The target is a CinA C-terminal domain-containing protein from Pseudomonadota.

Target sequence: MTDVELMQLSTEVGQHLLRLRATVTTVESCTGGWIAKVLTDIPGSSQWFERGFVTYSNEAKEELVGVTAASLDRFGAVSEQVVREMAEGARRLADANFALSISGIAGPDGGTAEKPVGTVWFGFAAVGRPTLTRQQVFSGDRETVRRQATAWALLTLRDHFLEN

Starting nanobody, numbered sequentially rather than by an antibody scheme: QVQLQESGGGLVQPGGSLRLSCAASGFTISISNMNWVRQAPGEGREWVSSISWFESRTYYADSVKGRFTIARDNVKNTLYLLMDSLKSDDTAVYYCARSFTDSTRENVEYLSWGQGTQVTVSS

Predicted complex (target, then binder):
């Protein structure tokens, strides 16, 4: 997805959030704040985005958004359980209607046979709904993986929570 | 409001060609997963083709592979299905549909549908 397309997507997401009188927070690992950057590119975005978290270490996931040491030990940072806990923790701490969590292996290193480079887990927490989790394996270099993950997170939020 | 409106169906002889169009409004097709789905008389809906939001990757059911081409015009916000070498088995109502970004071929869920356009291939 190009920068122009990301701007269009962020505009659509912001319009839906404004219509719903709803707020979103983010808790990002491998994307490093890119989702928050895209959300805040839209003038007036403070109406639906107050804060985001960048949890670039396991300790930050624990301290900032309440991920358990047990989940990190058992499943690793790039896992369904950890992104669930990240999203739920961020949503409570930010007092937001929605939260996006992202944890993945952008590369070029860090992959395994079970979790190859490009593996990204996503969490989507929402008031009154079960937390949605999803996994993707993206191809390409580090920048391409992070860009795809940013786009995919916002597209999936739109499709499951904002247009219905 | 999301709307999908198909056109371009009709009566055609076996071996003929048609181009279906689907005008989209209320969302941007270039950043969406778009599909063609058909329903023959008395049968369930059958997935035909998809074009993904990511790099516009195209996918086809085995029954149409090599004969049908999915495409989109992002300026007109319009999806196309180019159908060549039509067979009587291709007779159906053809629907344009948007699917969830996280859908897979094994588990496709649809967000919105058009009203359909009739394609009839008769000898």
């Amino acid at each position: 997805m190009t920068d122009v397309e990301l701007m269009q997507l962020s505009t659509e997401v912001g319009q839906h959030l404004l219509r719903l009188r709803a707020t979103v927070t983010t808790v990002e690992s491998c994307t490093g704040g890119w989702i928050a950057k895209v959300l805040t590119d839209i003038p007036g975005s403070s109406q639906w985005f107050e804060r985001g978290f960048v949890t670039y270490s396991n300790e930050a996931k624990e301290e900032l958004v309440g991920v358990t040491a047990a989940s990190l030990d058992r499943f690793g940072a790039v896992s369904e359980q950890v992104v669930r806990e990240m999203a739920e923790g961020a949503r409570r701490l930010a007092d937001a209607n929605f939260a996006l969590s992202i944890s993945g292996i952008a590369g070029p290193d860090g992959g395994t046979a079970e979790k190859p480079v490009g593996t990204v887990w996503f969490g989507f927490a929402a008031v009154g709904r079960p937390t949605l989790t999803r996994q993707q394996v993206f191809s390409g270099d580090r920048e391409t993986v992070r860009r795809q993950a940013t786009a995919w997170a916002l597209l999936t939020l739109r499709d499951h929570f904002l247009e219905n | 409001q999301v709307q999908l409106q198909e056109s371009g169906g009709g009566l055609v002889q076996p071996g003929g060609s048609l181009r279906l169009s689907c005008a989209a409004s209320g969302f941007t097709i270039s950043i969406s997963n778009m599909n063609w789905v058909r329903q023959a008389p008395g049968e369930g809906r059958e997935w035909v083709s998809s074009i993904s939001w990511f790099e516009s990757r195209t996918y086809y059911a085995d029954s149409v592979k090599g004969r049908f081409t999915i495409a989109r015009d992002n300026v007109k916000n319009t999806l196309y299905l180019l159908m060549d070498s039509l067979k009587s088995d291709d007779t159906a109502v053809y629907y344009c549909a948007r699917s969830f970004t996280d859908s897979t071929r094994e588990n496709v869920e649809y967000l919105s549908w058009g009203q359909g356009t009739q394609v009839t291939v008769s000898s």

All structures and outcomes here are computed predictions, untested by experiment.

## Candidate 1: positions 31, 54 and 100

Ile31Leu, Phe54Gly and Phe100Asp versus the starting binder: much weaker predicted binding. Originally, Ile31 in CDR1 rests against target Met1, Glu5 and Leu9, Phe54 in CDR2 against target Gln148, and Phe100 in CDR3 against target Asp159 and His160. The mutant cannot be placed reliably. Asp100 may repel target Asp159, but no mutation can be singled out.

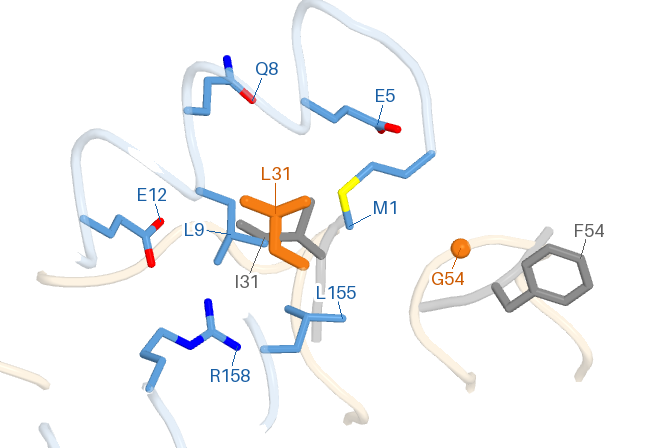
Ile31Leu and Phe54Gly, with old side chains gray, new ones orange and target residues, including Met1, Glu5 and Leu9, blue. The close-ups each come from a single predicted structure, whose polar contacts are dashed; a bond that most other predictions lack is treated as absent in the text.

## Candidate 2: positions 30 and 101

With Ser30Arg and Thr101Arg, predicted binding goes down sharply. In the current lead, Ser30 only grazes target Glu5, while Thr101 nestles against target Trp152 and Leu155 and hydrogen-bonds to target Asp159. No dependable complex emerges. A long, charged arginine plausibly fits poorly in threonine's largely nonpolar niche.

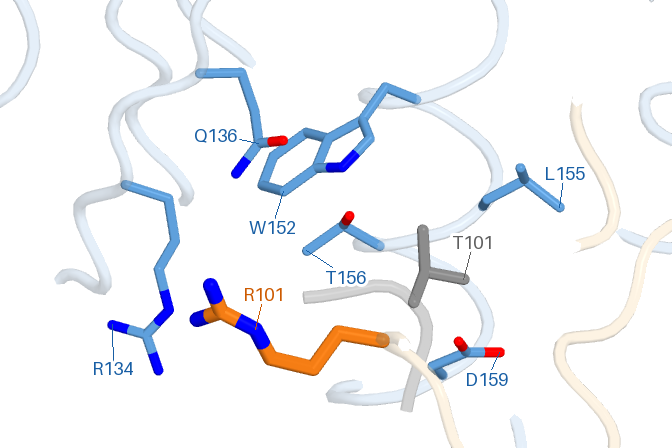
Thr101Arg laid onto the earlier design's pose, with target Trp152, Leu155, Thr156 and Asp159.

## Candidate 3: position 31

The predicted effect of Ile31Trp on binding is strongly negative. Isoleucine fits against target Met1, Glu5 and Leu9, and its backbone hydrogen-bonds to target Arg158. With tryptophan, the binder's placement becomes uncertain, suggesting that the indole is too bulky for this spot along the target helix.

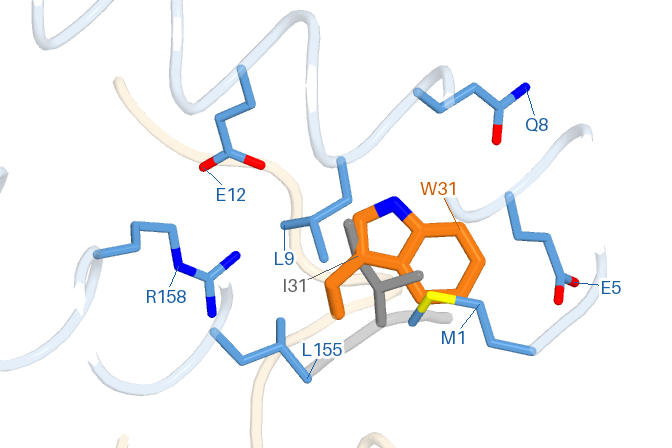
Ile31Trp with target Met1, Glu5, Leu9 and Arg158.

## Candidate 4: position 101

Thr101Val appears beneficial to predicted binding, and this candidate becomes the current lead. Valine replaces threonine's hydroxyl with a methyl group, giving up the side-chain hydrogen bond to target Asp159 while preserving the backbone one. It touches target Leu155, Thr156 and Asp159, though no longer Trp152. This helical patch seems to value a compact nonpolar group above the lost bond.

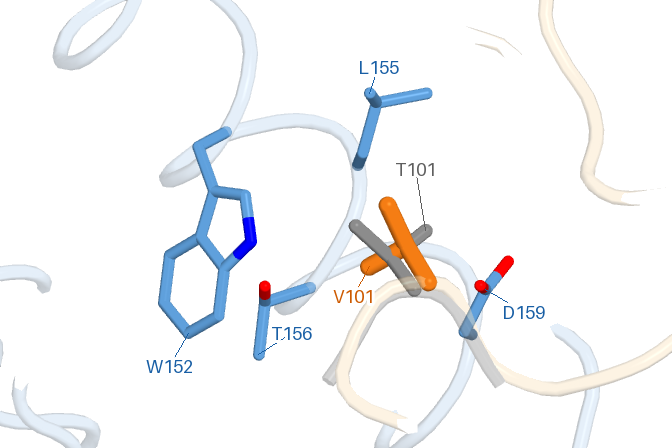
Thr101Val with target Trp152, Leu155, Thr156 and Asp159.

## Candidate 5: positions 100 and 111

Provided Phe100Asn and Leu111Thr are present, the binder's hold is expected to loosen greatly. Both original CDR3 residues lean on target Asp159, and Phe100 also meets target His160. The mutant has no trustworthy bound arrangement. Smaller polar side chains probably cover this surface less well.

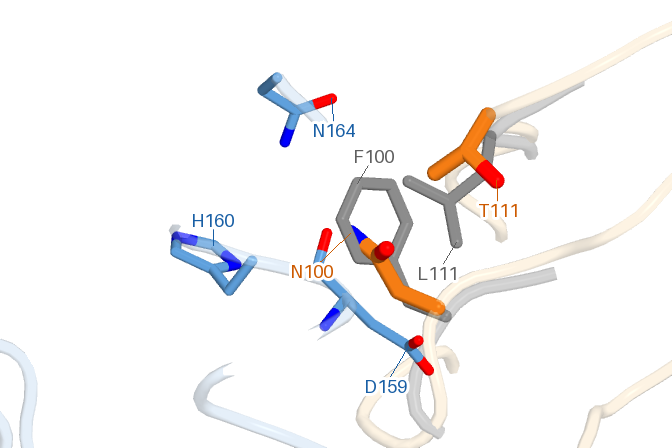
Phe100Asn and Leu111Thr with target Asp159, His160 and Asn164.

## Candidate 6: positions 100 and 102

Should the binder carry Phe100Tyr and Asp102Asn, its predicted affinity falls steeply. In the current lead, Asp102 forms a salt bridge with target Arg134 and a hydrogen bond with target His160, which Phe100 also touches. The new contacts cannot be assigned reliably. Losing the negative charge is a plausible cause, although tyrosine's added hydroxyl may contribute.

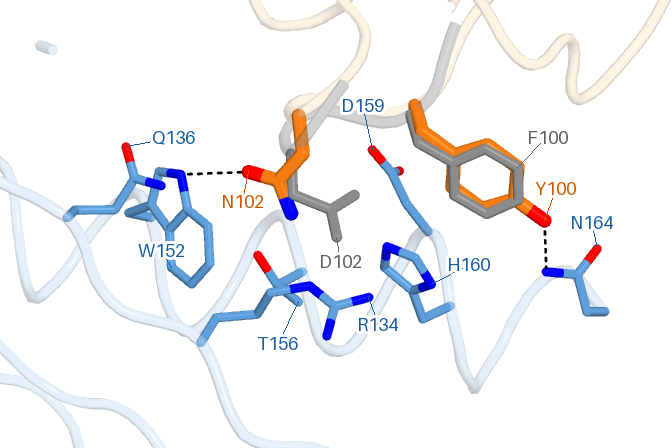
Asp102Asn and Phe100Tyr with target Arg134, Trp152, Asp159 and His160.

## Candidate 7: positions 31 and 101

Ile31Tyr and Val101Gln versus the current lead: far weaker predicted binding. Ile31 lies beside target Leu9, and Val101 beside target Leu155, each matching a branched hydrocarbon to a leucine. Their replacements are larger and more polar, which may explain why no convincing complex is found.

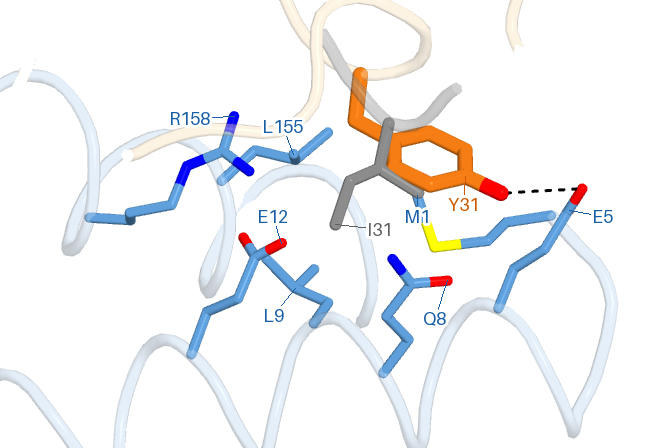
Ile31Tyr with target Met1, Glu5, Gln8 and Leu9.

## Candidate 8: positions 54 and 105

With Phe54Asp and Arg105Pro, predicted binding goes up, and both are carried forward. Asp54 only skims target Gln148, where Phe54 used to rest, and the binder's Trp53 picks up that contact. Val101 gains target Trp152 and stops pressing against Asp159, keeping its backbone hydrogen bond there.

Position 105 in CDR3 has no persistent target contact before or after. Proline may stiffen the loop, or the smaller residue 54 may make room for Trp53; their contributions cannot be separated.

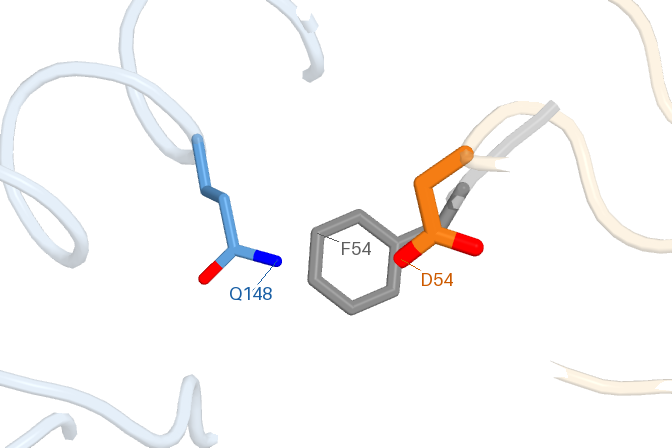
Phe54Asp with target Gln148.

## Candidate 9: positions 101 and 111

The computed effect of Val101Thr and Leu111Lys on binding is negative. Thr101 recovers its side-chain hydrogen bond to target Asp159 but loses contact with Thr156. Lys111 adds a hydrogen bond to the backbone of target Asp159 and a salt bridge to target Glu163. Elsewhere, binder Arg98 pairs with target Asp159, and Trp53 leaves target Gln148. Extra polar contacts need not help, perhaps because exposed groups must shed water to make them.

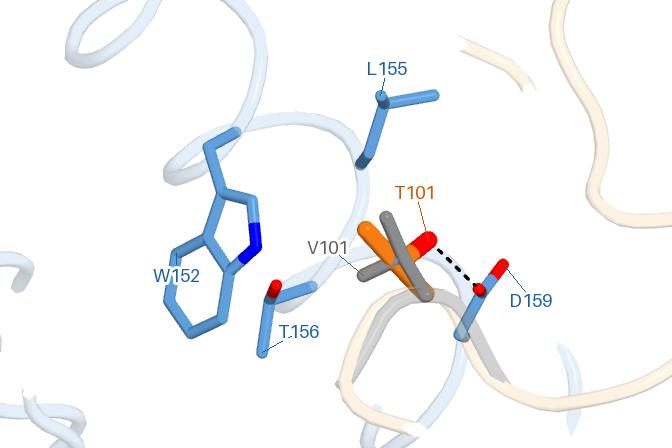
Val101Thr with target Trp152, Leu155, Thr156 and Asp159.

## Candidate 10: position 29

Ile29Phe appears highly detrimental to modelled binding. Neither side chain at this CDR1 position consistently reaches the target, yet the binder's Trp53 loses target Gln148, Ala151 and Trp152. The effect is presumably indirect, with the larger ring disturbing how the binding loops sit together.

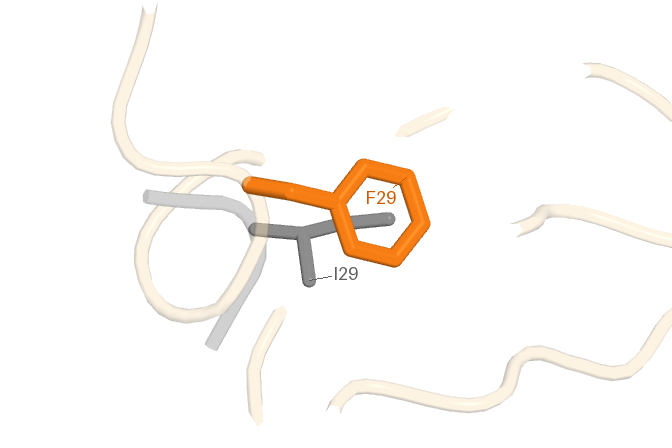
Ile29Phe, with no target residue near enough to draw.

## Candidate 11: positions 100 and 111

With Phe100Asn and Leu111Lys present, the binder's hold is predicted to loosen. Asn100 stays against target Asp159 but lacks phenylalanine's contact with His160. Where Leu111 leaned on target Asp159, lysine hydrogen-bonds to that residue's backbone and forms a salt bridge with target Glu163. The new charge pair apparently fails to repay the lost nonpolar contact.

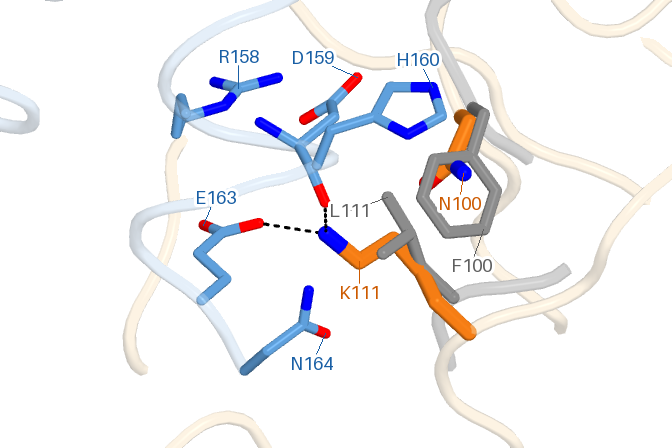
Leu111Lys and Phe100Asn with target Asp159, His160 and Glu163.

## Candidate 12: positions 29 and 52

Should the binder carry Ile29Phe and Ser52Ile, its predicted affinity rises, and both join the current lead. Neither position holds a lasting target contact, before or after. Around them, Ser30 gains a hydrogen bond to target Glu5, Ile31 trades target Met1 for Leu155, and Trp53 trades target Ala151 for Phe138.

Ile29Phe alone is strongly unfavorable in the same background, so adding Ser52Ile in CDR2 reverses the result. The two hydrophobic residues may reshape the loops together, though Ser52Ile is not tested alone.

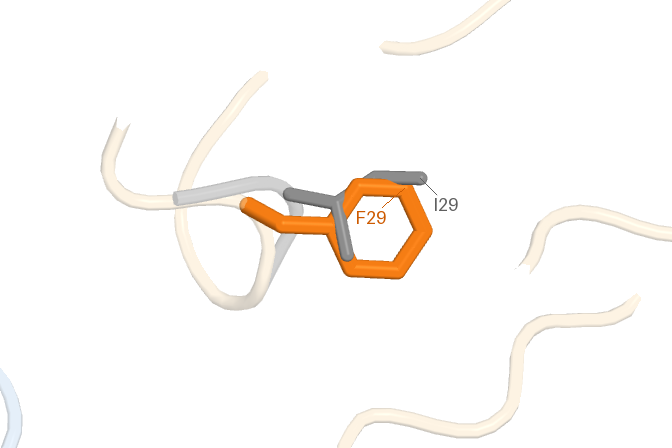
Ile29Phe, with no target residue within drawing range.

## Candidate 13: position 32

The effect of Ser32Ile on predicted binding is markedly negative. Serine's hydroxyl in CDR1 hydrogen-bonds to target Arg158, whereas isoleucine has no such group and hardly meets it. Thr28 also loses its backbone hydrogen bond to target Glu12, and Trp53 shifts from target Phe138 and Gln148 to Ala151. A small polar residue here seems to help align both loops.

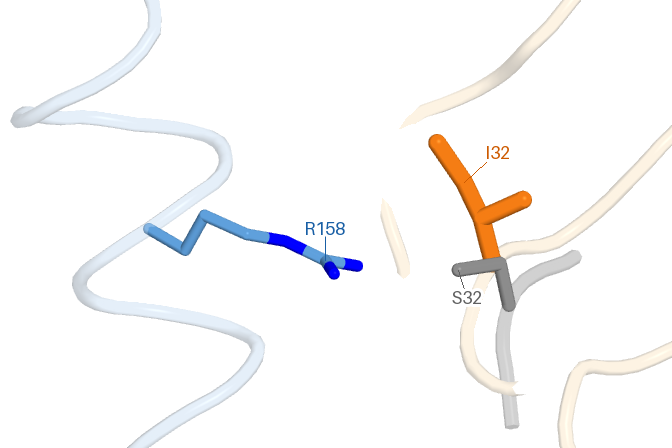
Ser32Ile with target Arg158.

## Candidate 14: position 100

Phe100Leu appears detrimental to computed binding. Leucine touches target Asp159 and His160 just as phenylalanine does, so the contact partners do not explain the loss. A broad aromatic face may simply fit the histidine better.

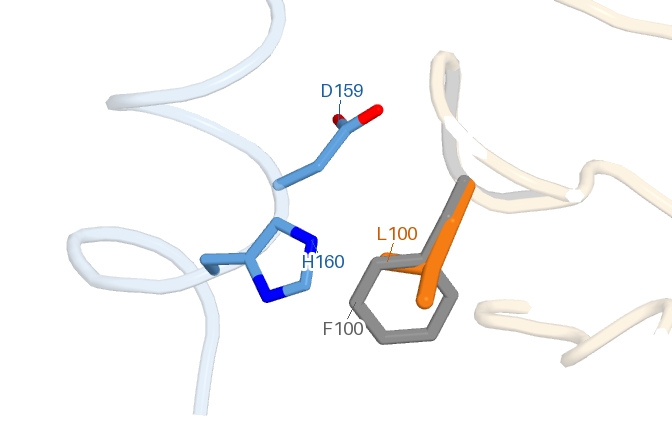
Phe100Leu with target Asp159 and His160.

## Candidate 15: positions 28 and 31

Once Thr28Ile and Ile31Leu are present, the binder's modelled hold loosens substantially. Thr28 hydrogen-bonds to target Glu12 through side chain and backbone; Ile28 merely rests against target Gln8 and Glu12. Leu31 exchanges target Leu155 for Met1 and gains a backbone bond to target Arg158. Meanwhile, binder Ser30 and Ser32 lose their hydrogen bonds to the target. Disruption of CDR1's polar network is a likely cause, and either mutation could be responsible.

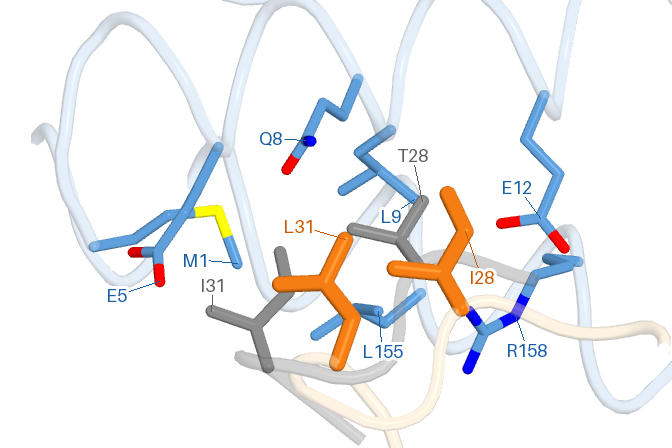
Ile31Leu and Thr28Ile with target Met1, Gln8, Leu9, Glu12 and Arg158.

## Candidate 16: positions 27, 30 and 55

Phe27Asn, Ser30Arg and Glu55Gln versus the current lead: much weaker computed binding. Position 27 remains at the fringe of the interface, and position 55 has no stable contact either way. Arg30 loses serine's hydrogen bond to target Glu5, and Thr28 loses its bonds to target Glu12. Although Ile31 regains its backbone bond to target Arg158, CDR1 again seems poorly anchored.

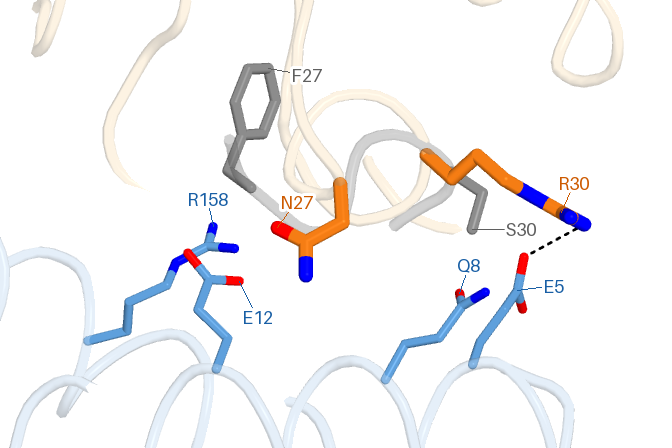
Ser30Arg and Phe27Asn with target Glu5, Gln8, Glu12 and Arg158.

## Candidate 17: positions 32 and 98

With Ser32Arg and Arg98Ser, expected binding drops a long way. In the current lead, Ser32 hydrogen-bonds to target Arg158, while Arg98 in CDR3 sits near that same positive residue and forms a salt bridge with target Glu163. The mutant's binding geometry is unresolved. Removing Arg98 could ease repulsion, but it sacrifices the bridge, and Arg32 probably brings new repulsion.

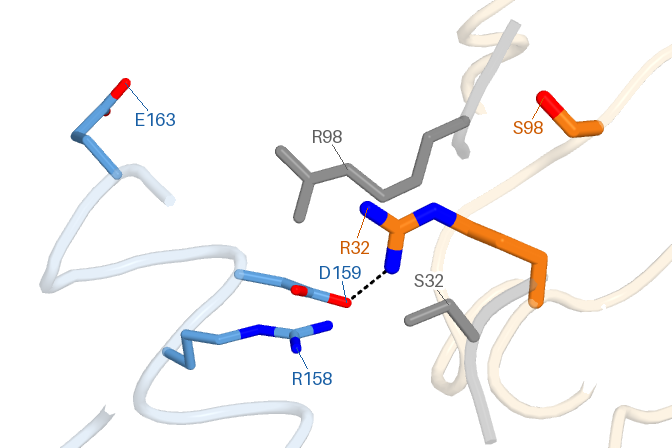
Ser32Arg and Arg98Ser with target Arg158, Asp159 and Glu163.

## Candidate 18: positions 55, 56 and 57

The predicted effect of Glu55Ile, Ser56Gly and Arg57Ser on binding is positive, and all three are kept. None of these CDR2 positions engages the target steadily in either form, so contacts offer no explanation. Glycine might ease the turn following the binder's Trp53, but that is conjecture.

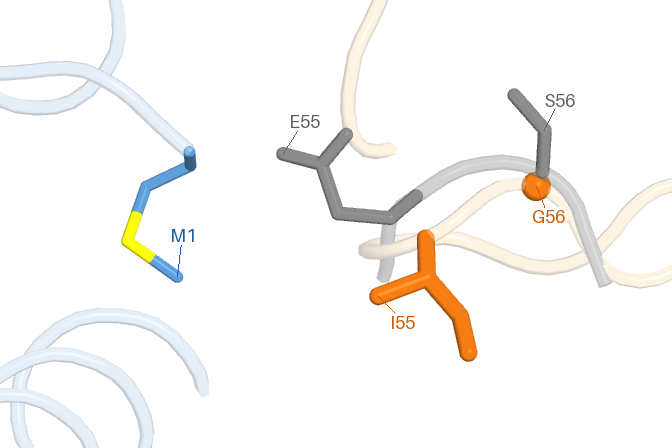
Glu55Ile and Ser56Gly with target Met1.

## The resulting design

Candidate 18 is the best overall, with far stronger predicted binding than the start. It carries Ile29Phe, Ser52Ile, Phe54Asp, Glu55Ile, Ser56Gly, Arg57Ser, Thr101Val and Arg105Pro.

Final sequence: QVQLQESGGGLVQPGGSLRLSCAASGFTFSISNMNWVRQAPGEGREWVSSIIWDIGSTYYADSVKGRFTIARDNVKNTLYLLMDSLKSDDTAVYYCARSFVDSTPENVEYLSWGQGTQVTVSS

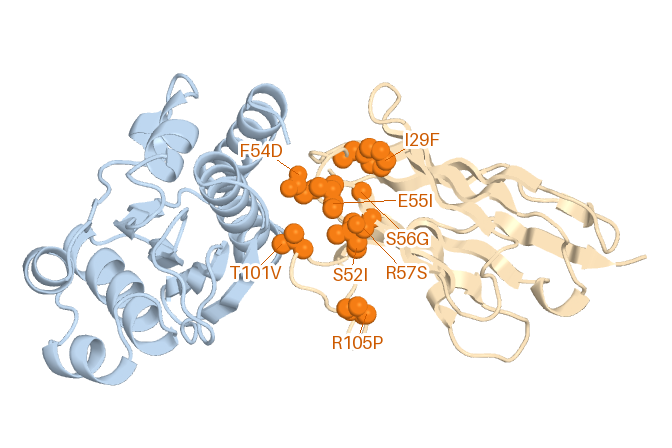
The final complex, with the target pale blue, the binder pale orange and side chains that differ from the start as orange spheres.

## What this target wants

In CDR1, the predictions favor small hydroxyl-bearing residues facing charged ones: Thr28, Ser30 and Ser32 hydrogen-bond to target Glu12, Glu5 and Arg158, respectively. Among them, Ile31 supplies a moderately sized hydrophobic group against target Glu5 and Leu9.

The nonpolar patch around target Trp152 and Leu155 takes the large ring of binder Trp53 and the compact Val101. Elsewhere in CDR3, the favored design has an aromatic Phe100 against target Asp159 and His160, an acidic Asp102 facing target Arg134, a basic Arg98 facing target Glu163, and a nonpolar Leu111 beside target Asp159. Support varies: Trp53 is never mutated, and binder positions 28, 30, 98, 102 and 111 change only alongside others.

The predictions disfavor large aromatics at binder position 31, bulky replacements for the CDR1 contact serines, long polar side chains at 101 and loss of the ring at 100, though much of this evidence comes from combined mutations. Trading nonpolar contact for extra salt bridges also fares poorly. Residues outside the interface are best judged in combination, since Phe29 is disfavored alone yet favored together with Ile52.